Scientist: The binder covers a mostly nonpolar face of the target, where one helix lies beside the exposed edge of a strand, with charged residues around the rim. The target is a gliding motility regulatory protein from Burkholderiales, possibly just one domain of it. Target sequence: MTNSSDVLTTQQAARILGLSTTSVQKMVISGELEAWVTPGGHRRIFRSAIDKLVQSRGTAAPSESGARPMRVLLAEDDPVQVAYFQALLARGGHEVALTVAGDASQALIQLERQRPDLVVTDLMMTPFDGYHLINAMAQEQAYQSIEVIVLTALTRKEVDEDGRLPNWVTLYQKPLQAERLLGYLDALATRLNRNGQFIHAPAQPKRGPAA
The binder is a minibinder of 94 residues. Starting sequence: NEDEKFDFQDDDLEPDYKKLMEEVKERLGDDFDFDFEKFMEELWKIFKRMPKKFQGFTFEEMVEIFIFLVEYIKARKEGKEFNYRIRARRRRRQ

Co-folded model of the target and the binder:
């Protein structure tokens, strides 16, 4: 009789392995991870299969090489916008530690706690907007190396006429296009690595071995 | 075919929604402290109103998006910090 600690859901296995649930599901389908199907039709992955996989690969987590993920703080109060941003990041090749704050005050707390490489903020948040966050970052020396992307529904002309956005932030219009975000992250990772931060290289097809 | 897009404007989306909901439920397990089906229906209504944002995502990407949303909204309701690790994804050729 197996108990709940002997088997895991796809999500639980994904957390342990540092993989997406899609990757875990494919491993189950391929037979790389041994799993059991409940009477209700749900897959449960044997903990022994997880342990066996971890042992055969060593620690398989990408961060074991001494490299770290890029740290991104998203300041956004709309859950659908948060999910969209996560989905764009997930299509990329960068390892990202994503923190989400629903307003500028929570973002300031997370700035101090997480010390991100990049802040992405909406200008229009309640009760405290993105200008509040940007101004606070400008006043504090410790935050001046943190890069900032502003997302807005306004045109560049409308933002320029308002006059509050400083010239050191990057401005993108909503909806955020994947190519713009991922190109920015490629450049940021390069800059961070030049500065000795040891960011994971973007996942790319390796050139084949001489075979 | 791996790059087939999830089309929210297609009149046949109802079967795709049912398939999506079942796959999300399978991966998260049965242990919900909220009405999962009602939650998924509300999210689906929102996504149907915003098809341009999610045009071009595959079924598997949409499954991961909805799993993310379930976990994010749960953490938000509980007043917890939300930190999420996005792993590097291998890019396809083309």
């Amino acid at each position: 009789m197996t108990n709940s600690s002997d088997v895991l859901t796809t999500q639980q296995a994904a957390r342990i392995l540092g993989l997406s649930t899609t990757s875990v599901q494919k491993m189950v389908i391929s037979g790389e991870l041994e799993a059991w199907v409940t009477p209700g039709g749900h897959r449960r992955i044997f903990r022994s299969a997880i342990d066996k996989l971890v042992q055969s690969r060593g620690t398989a987590a990408p961060s074991e090489s001494g490299a770290r993920p890029m740290r991104v703080l998203l300041a956004e109060d709309d859950p659908v916008q948060v999910a969209y941003f996560q989905a764009l990041l997930a299509r990329g090749g960068h390892e990202v530690a994503l923190t989400v704050a629903g307003d500028a005050s929570q973002a300031l707390i997370q700035l101090e706690r997480q010390r991100p490489d990049l802040v992405v903020t909406d200008l229009m948040m309640t009760p405290f907007d993105g200008y509040h966050l940007i101004n606070a970052m400008a006043q504090e020396q410790a935050y001046q190396s943190i890069e900032v992307i502003v997302l807005t529904a306004l045109t560049r002309k409308e933002v320029d006429e308002d006059g509050r956005l400083p010239n050191w932030v990057t401005l993108y219009q909503k909806p955020l296009q994947a190519e713009r975000l991922l190109g920015y992250l490629d450049a940021l990772a390069t800059r961070l690595n030049r500065n000795g931060q040891f960011i994971h290289a973007p996942a790319q097809p390796k050139r084949g071995p001489a075979a | 075919n791996e790059d087939e897009k999830f089309d929210f404007q297609d009149d046949d989306l109802e079967p795709d929604y049912k398939k999506l909901m079942e796959e999300v439920k399978e991966r998260l397990g049965d242990d919900f402290d909220f009405d999962f089906e009602k939650f998924m229906e509300e999210l689906w209504k929102i996504f149907k109103r915003m098809p341009k944002k999610f045009q071009g995502f595959t079924f598997e990407e949409m499954v991961e998006i909805f799993i993310f949303l379930v976990e994010y909204i749960k953490a938000r309701k509980e007043g917890k910090e939300f930190n999420y690790r996005i792993r590097a994804r291998r890019r396809r050729r083309q």
Which residues make up that face, and how does the binder meet it?

Colleague: The target's helix offers P79, V80, A83, A87 and A90, and its strand runs from V96 to V100. R91, E95 and R113 supply charge at the rim. The binder lays I65, F68, L69 and Y72 of its helix 3 on the target's helix, while its strand 1, residues 83 to 86, pairs with the target's strand. No experiment stands behind any of this: the structures are modelled, and every shift in binding is a prediction too.

Scientist: Start with I67T in helix 3 and R87Y in the loop after strand 1. How does that variant do?

Colleague: It is predicted to bind far more weakly, so the starting design stays the incumbent. Before the change, I67 only grazes the target's Q11, and R87 lies against the target's L19. The variant settles into no reliable placement, so its new contacts can't be read. The old contacts are too modest to explain so large a loss.

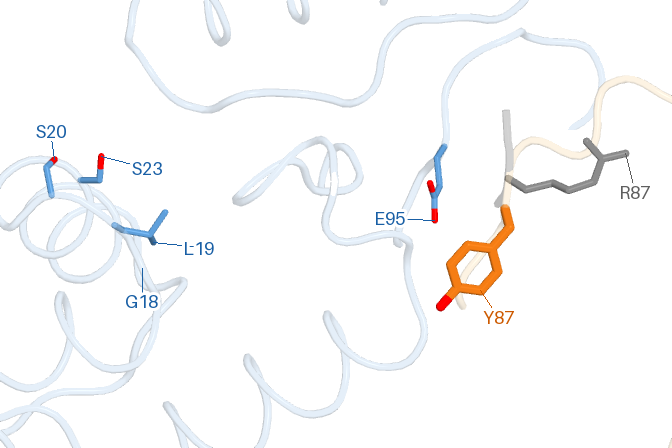
Close-up of R87Y, with the old side chain in gray, the new one in orange and target residues G18, L19, S20, S23 and E95 in blue. Only one of the repeated predictions is pictured each time, with dashes for its possible hydrogen bonds; some don't hold up in repeat predictions, and the text doesn't count them.

Scientist: Next, on the same incumbent, E64N in helix 3 comes with Y84E in strand 1. What happens?

Colleague: This variant underperforms by a wide margin in silico, and the incumbent stands. E64 has no lasting contact with the target. The binder's Y84 rests on the target's Q86 and pairs through its backbone with L98. No trustworthy pose emerges for the variant. One possible reason is that glutamate puts a charge on a strand position beside a nonpolar neighbor.

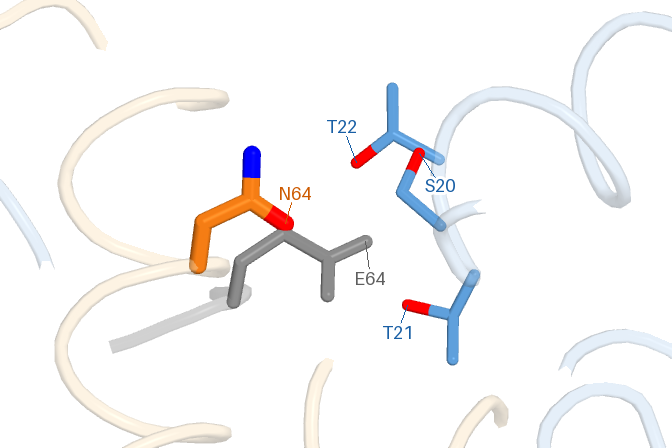
Close-up of E64N, laid onto the earlier design's pose, with target residues S20, T21 and T22.

Scientist: What about E61K with E64L, both in helix 3?

Colleague: Binding is predicted to weaken greatly, and the incumbent is kept. E61 forms a salt bridge with the target's R91, whereas E64 again touches nothing steadily. The model can't place this variant with confidence. Lysine would set positive charge against positive charge at R91, which may contribute, though E64L changes at the same time.

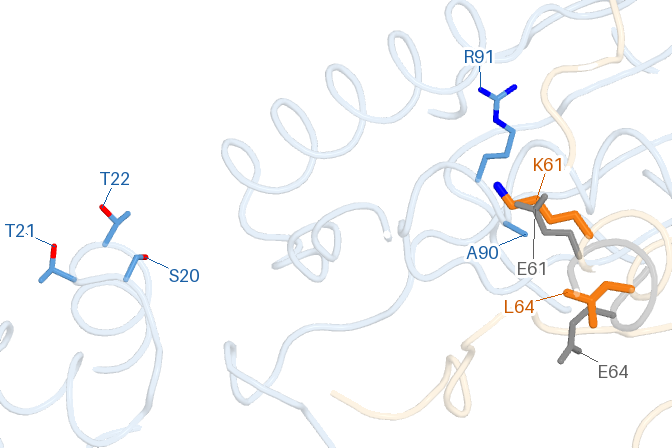
Close-up of E61K and E64L, with target residues S20, T21, T22, A90 and R91.

Scientist: And L28I in helix 1, together with E64M in helix 3?

Colleague: The prediction is again much weaker binding, with no change of incumbent. L28 makes only glancing contact with the target's T9, and E64 makes none that lasts. The variant's pose is too uncertain to interpret, and nothing in the old contacts accounts for the size of the drop.

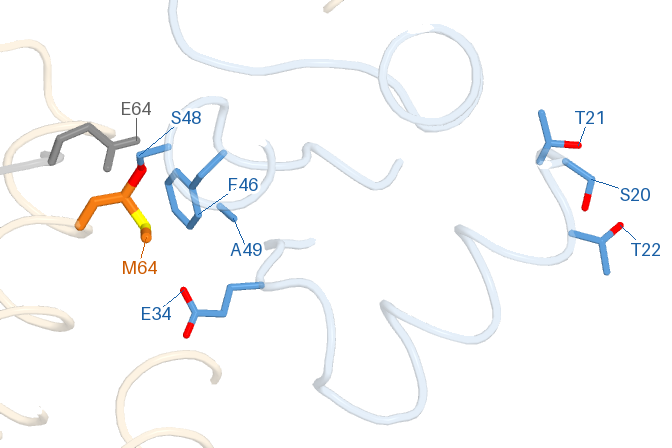
Close-up of E64M, with target residues S20, T21, T22, E34, F46, S48 and A49.

Scientist: Now E64R in helix 3 and A88G in the loop after strand 1. Does that variant gain or lose?

Colleague: It loses: it is predicted to bind more weakly than the incumbent, which remains. R64 finds no steady partner, just like E64. The backbone of A88 hydrogen-bonds to the target's E95, but G88 merely brushes G92, G93, H94 and E95. The pose also moves, and M50 and K53 let go of the target's V80 and Y84. Having no side chain, glycine may give this loop less to hold with.

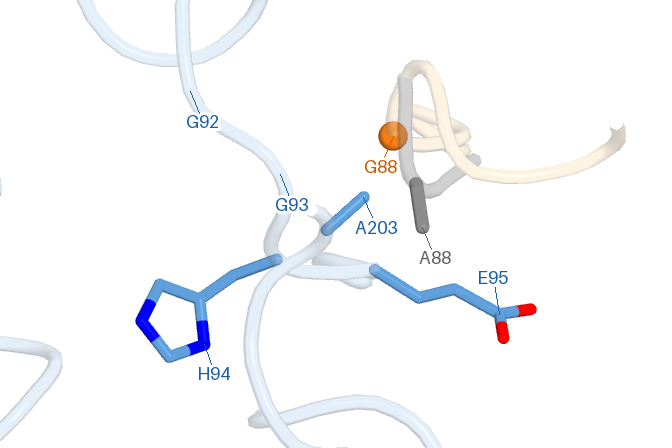
Close-up of A88G, with target residues G92, G93, H94, E95 and A203.

Scientist: Three replacements come next: E64Y and E71N in helix 3, and R87W in the loop. Where does that land?

Colleague: Far below the incumbent in predicted binding, so nothing carries forward. E71 sits lightly near the target's R15, R87 lies against L19, and E64 has no stable contact. The replaced side chains can't be located reliably. E71N does remove a negative charge near R15, but so slight a contact hardly explains a large loss.

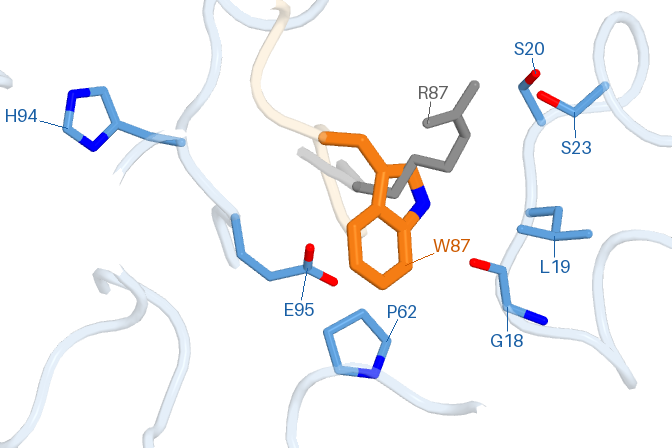
Close-up of R87W, laid onto the earlier design's pose, with target residues G18, L19, S20, S23, P62, H94 and E95.

Scientist: Consider F54L in the loop after helix 2, with E64D in helix 3. What is the prediction?

Colleague: Weaker binding, and the incumbent holds its place. L54 actually presses on the target's Y84, where F54 only skims V80 and Y84. D64 is as idle as E64. The pose shifts, however, and M50 loses V80 while K53 loses Y84. Leucine is smaller than phenylalanine and has no ring, so the surrounding loop may settle less well around it.

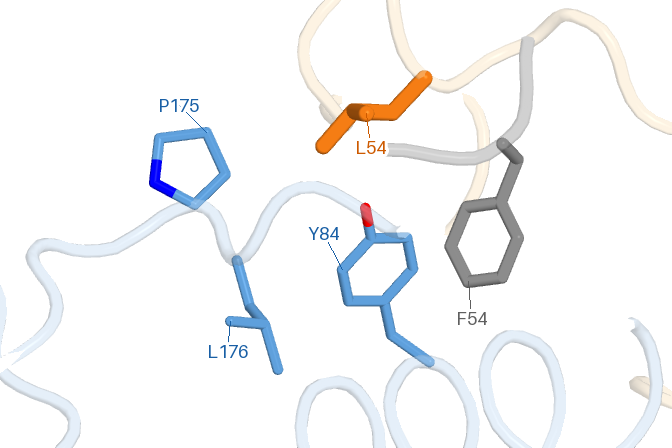
Close-up of F54L, with the old binder laid onto the new pose and target residues Y84, P175 and L176.

Scientist: Then E26D in helix 1 and K53V in the loop after helix 2?

Colleague: This variant is predicted to bind far more weakly, leaving the incumbent as it is. E26 has just a faint contact with the target's H42, while K53 lies along the target's Y84. No dependable pose shows what V53 does. Valine is much shorter than lysine, so it may cover Y84 poorly.

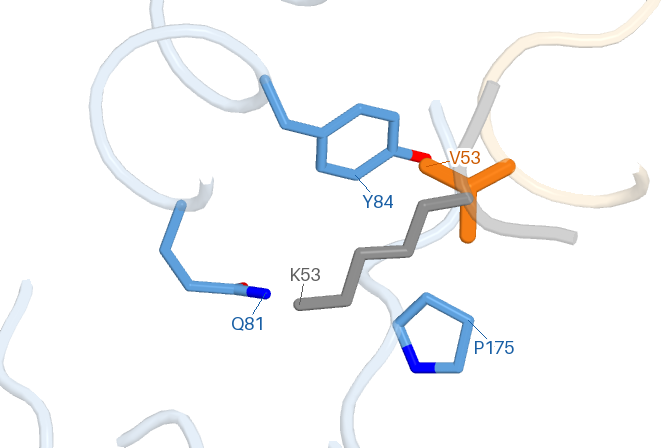
Close-up of K53V, with target residues Q81, Y84 and P175.

Scientist: The same loop position changes again in K53Y, now with A88P near the end of the chain. How does this one compare?

Colleague: It outperforms the incumbent in silico and takes its place, so both replacements carry forward. Y53 keeps the contact with the target's Y84, adds packing on Q81 and P175, and hydrogen-bonds to Q81. P88 gives up the backbone hydrogen bond to E95 but lies against G93, H94 and E95. An aromatic ring plausibly suits the surface around Y84 and P175, although the two replacements' shares can't be separated.

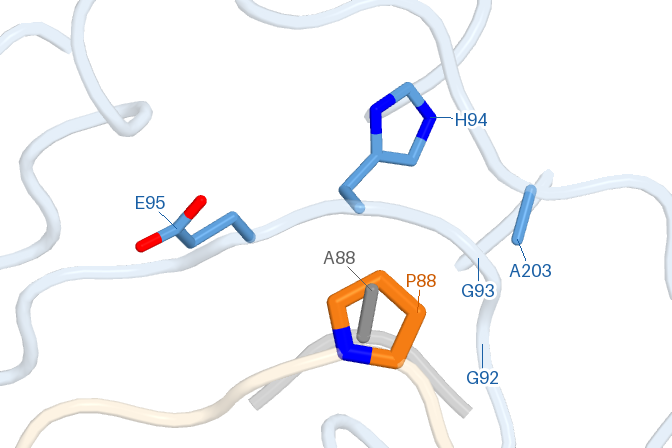
Close-up of A88P, with target residues G92, G93, H94, E95 and A203.

Scientist: On that new incumbent, F57P and F82P fall in loops, and R85I falls in strand 1. What do the three do together?

Colleague: They are predicted to strengthen binding, and this variant becomes the incumbent. P57 only grazes R91, where F57 covers the target's Y84, A87 and R91. P82 keeps both the backbone pairing with V100 and the packing on it. R85 has a salt bridge with E95 and packing on P69 and E95; I85 packs on A60, E95 and A97 instead. The pose moves: F39 and E42 reach V80, though E42 also nears the like-charged D78, while I46 and M50 leave V80 and Y53 loses its hydrogen bond to Q81. Nonpolar I85 probably suits A60 and A97, but no variant isolates it.

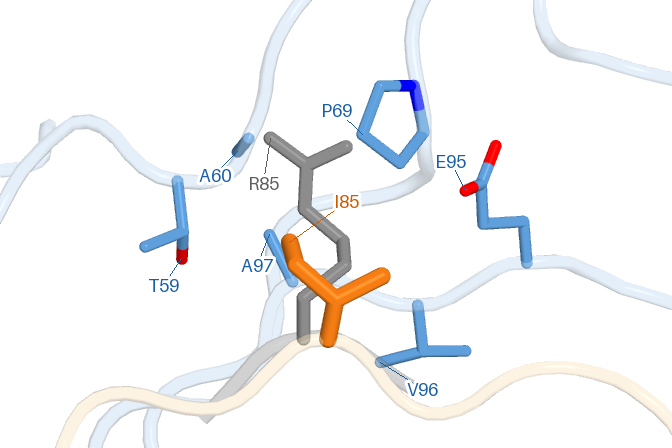
Close-up of R85I, with target residues T59, A60, P69, E95, V96 and A97.

Scientist: E64N returns on this incumbent, paired with I86V in strand 1. Any difference?

Colleague: Essentially none is predicted, and the incumbent stays. V86 keeps all of I86's contacts: packing on the target's Q86, L89, A90 and L98, and backbone pairing with V96. N64 is as detached as E64. R49 loses its hydrogen bond to the backbone of K174, at no visible cost. Valine is nonpolar and only slightly smaller than isoleucine, which may be why it is tolerated.

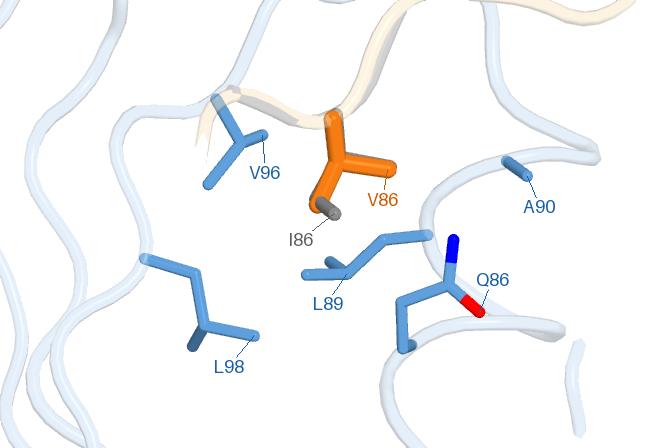
Close-up of I86V, with target residues Q86, L89, A90, V96 and L98.

Scientist: Keep I86V, but pair it with N83T, also in strand 1. What then?

Colleague: That variant underperforms in silico, so the incumbent is unchanged. T83 keeps N83's hydrogen bond to T99 and even adds backbone pairing with G18 and S20 and packing on L19 and A97. V86 loses only Q86. As the pose shifts, I46 gains V80 and F54 gains the target's Y84 and L88, while E42 and L43 leave V80. The contacts don't explain the decline. Since I86V also appears in the variant that breaks even, N83T draws more suspicion, without proof.

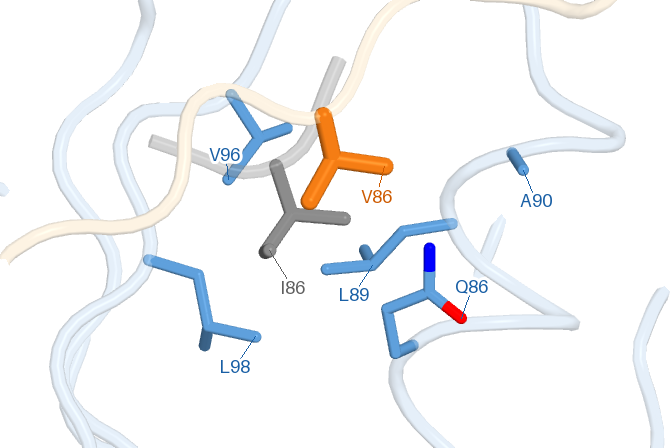
Close-up of I86V, with the old binder laid onto the new pose and target residues Q86, L89, A90, V96 and L98.

Scientist: Position 86 changes differently in I86K, alongside R89Q in the loop that follows. How does that fare?

Colleague: Very poorly: binding is predicted to be far weaker, and the incumbent stays. K86 barely meets V96, losing the backbone pairing there and the packing on Q86, L89, A90 and L98. R89 pairs with A90 through its backbone and packs on it, but Q89 only skims G18, L19 and S20. The pose shifts, P82 comes away from V100, and R49 loses K174. A charged lysine is likely a poor match for the nonpolar L89, A90 and L98.

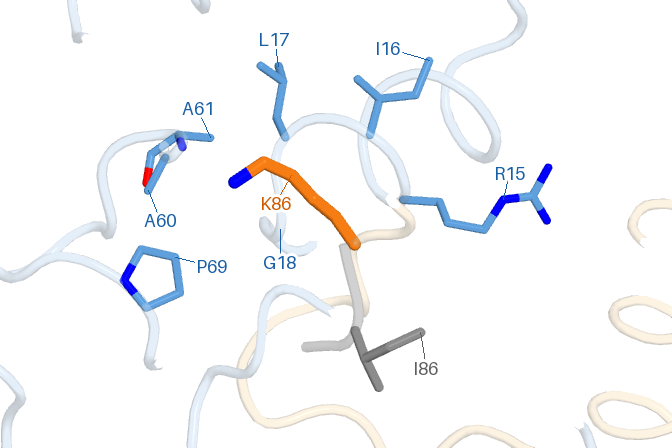
Close-up of I86K, with the old binder laid onto the new pose and target residues R15, I16, L17, G18, A60, A61 and P69.

Scientist: Now Y72F in helix 3, with I85L and I86Y in strand 1?

Colleague: The variant is predicted to bind more weakly, and the incumbent remains. F72 repeats Y72's packing on P79, V82 and V100. L85 trades E95 for P69 while keeping A60 and A97. Y86 gains a hydrogen bond to Q86 and keeps its pairing with V96, but gives up A90. With the shifted pose, R76 and P88 pick up contacts with E76 and E95, while P82 loses V100 and R89 loses its pairing with A90. Tyrosine is bulkier and more polar than isoleucine, which may disturb this edge.

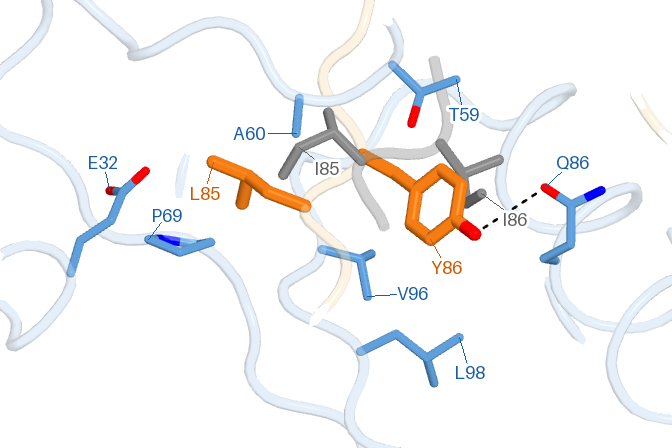
Close-up of I86Y and I85L, with target residues E32, T59, A60, P69, Q86, V96 and L98.

Scientist: What if E81I, in the loop before strand 1, joins Y84I and I86V within it?

Colleague: Predicted binding is about level with the incumbent, which is retained. I81 gives up E81's hydrogen bond to Q110 and salt bridge with R113, leaving faint contact with V100, Q106 and Q110. I84 keeps the backbone pairing with L98 and packs on L98 rather than V100. V86 holds L89, A90, L98 and the pairing with V96. The pose shifts, P88 gains E95, P82 loses V100 and N83 loses T99. Nonpolar I84 beside L98 may help offset those losses.

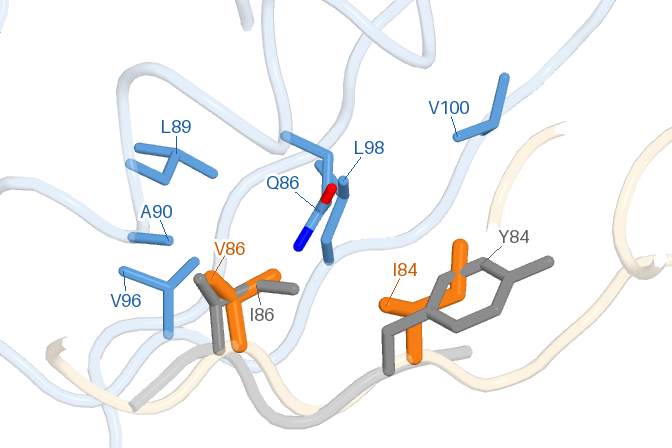
Close-up of I86V and Y84I, with target residues Q86, L89, A90, V96, L98 and V100.

Scientist: And Y53W in the loop after helix 2, with I73L in helix 3?

Colleague: No real change is predicted, so the incumbent stays. In the incumbent, Y53 hydrogen-bonds to Q177; W53 packs on E179 instead. L73 rests on P79 just as I73 does. Each replacement keeps the general character of the side chain, aromatic at 53 and nonpolar at 73, which may be why little changes.

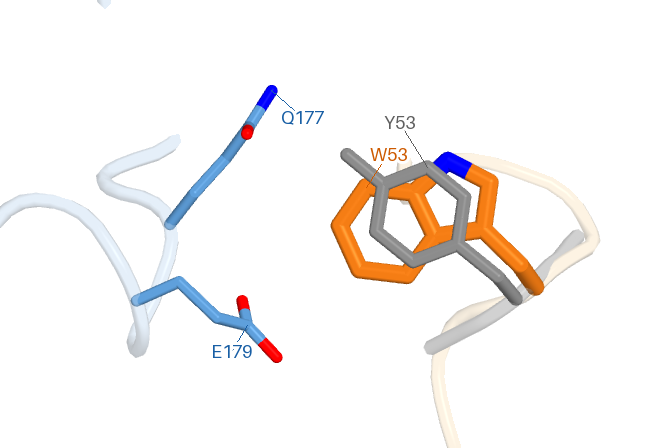
Close-up of Y53W, with the old binder laid onto the new pose and target residues Q177 and E179.

Scientist: Which design is best overall, then?

Colleague: The one carrying K53Y, F57P, F82P, R85I and A88P, which is predicted to bind far more tightly than the start. Final sequence: NEDEKFDFQDDDLEPDYKKLMEEVKERLGDDFDFDFEKFMEELWKIFKRMPKYFQGPTFEEMVEIFIFLVEYIKARKEGKEPNYIIRPRRRRRQ

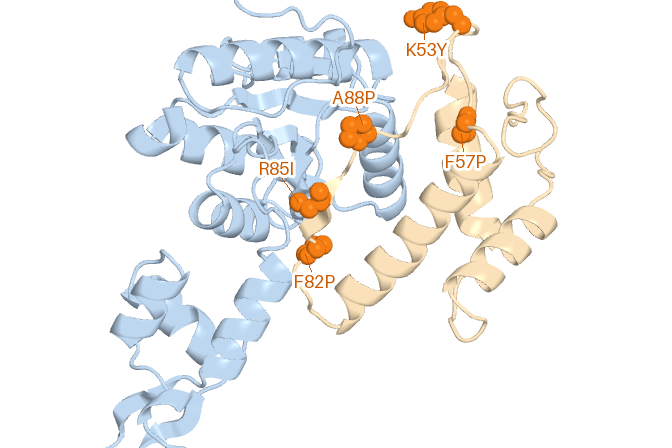
The whole final complex, with the target in pale blue, the binder in pale orange and the side chains that differ from the start as orange spheres.

Scientist: So what does this target want from a binder?

Colleague: The predictions favor a nonpolar strand laid along V96 to V100. Position 86 needs a medium-sized nonpolar side chain: I and V both serve, while variants with K or Y there fall behind. At 85, I sits well by A60 and A97. At 84, Y or I appears acceptable, but a charged E is best avoided. P82 suits the turn into the strand, and N83 is safer left alone.

On helix 3, I65, F68, L69 and Y72 cover the target's helix with nonpolar and aromatic surface. Only Y72 is varied among them, so the others' importance is inferred from contacts. E61 should stay acidic opposite R91; the acid at 81 looks less essential.

In the loops, an aromatic at 53 is favored over a short V, and P at 88 over G. Aromatics at 87 are worth avoiding, as both variants carrying one fall far behind; in the final model R87 forms a salt bridge with E95. Position 64 makes no steady contact, so it offers little to build on.

Nearly all of this keeps some doubt, because every variant combines replacements and none isolates a single one.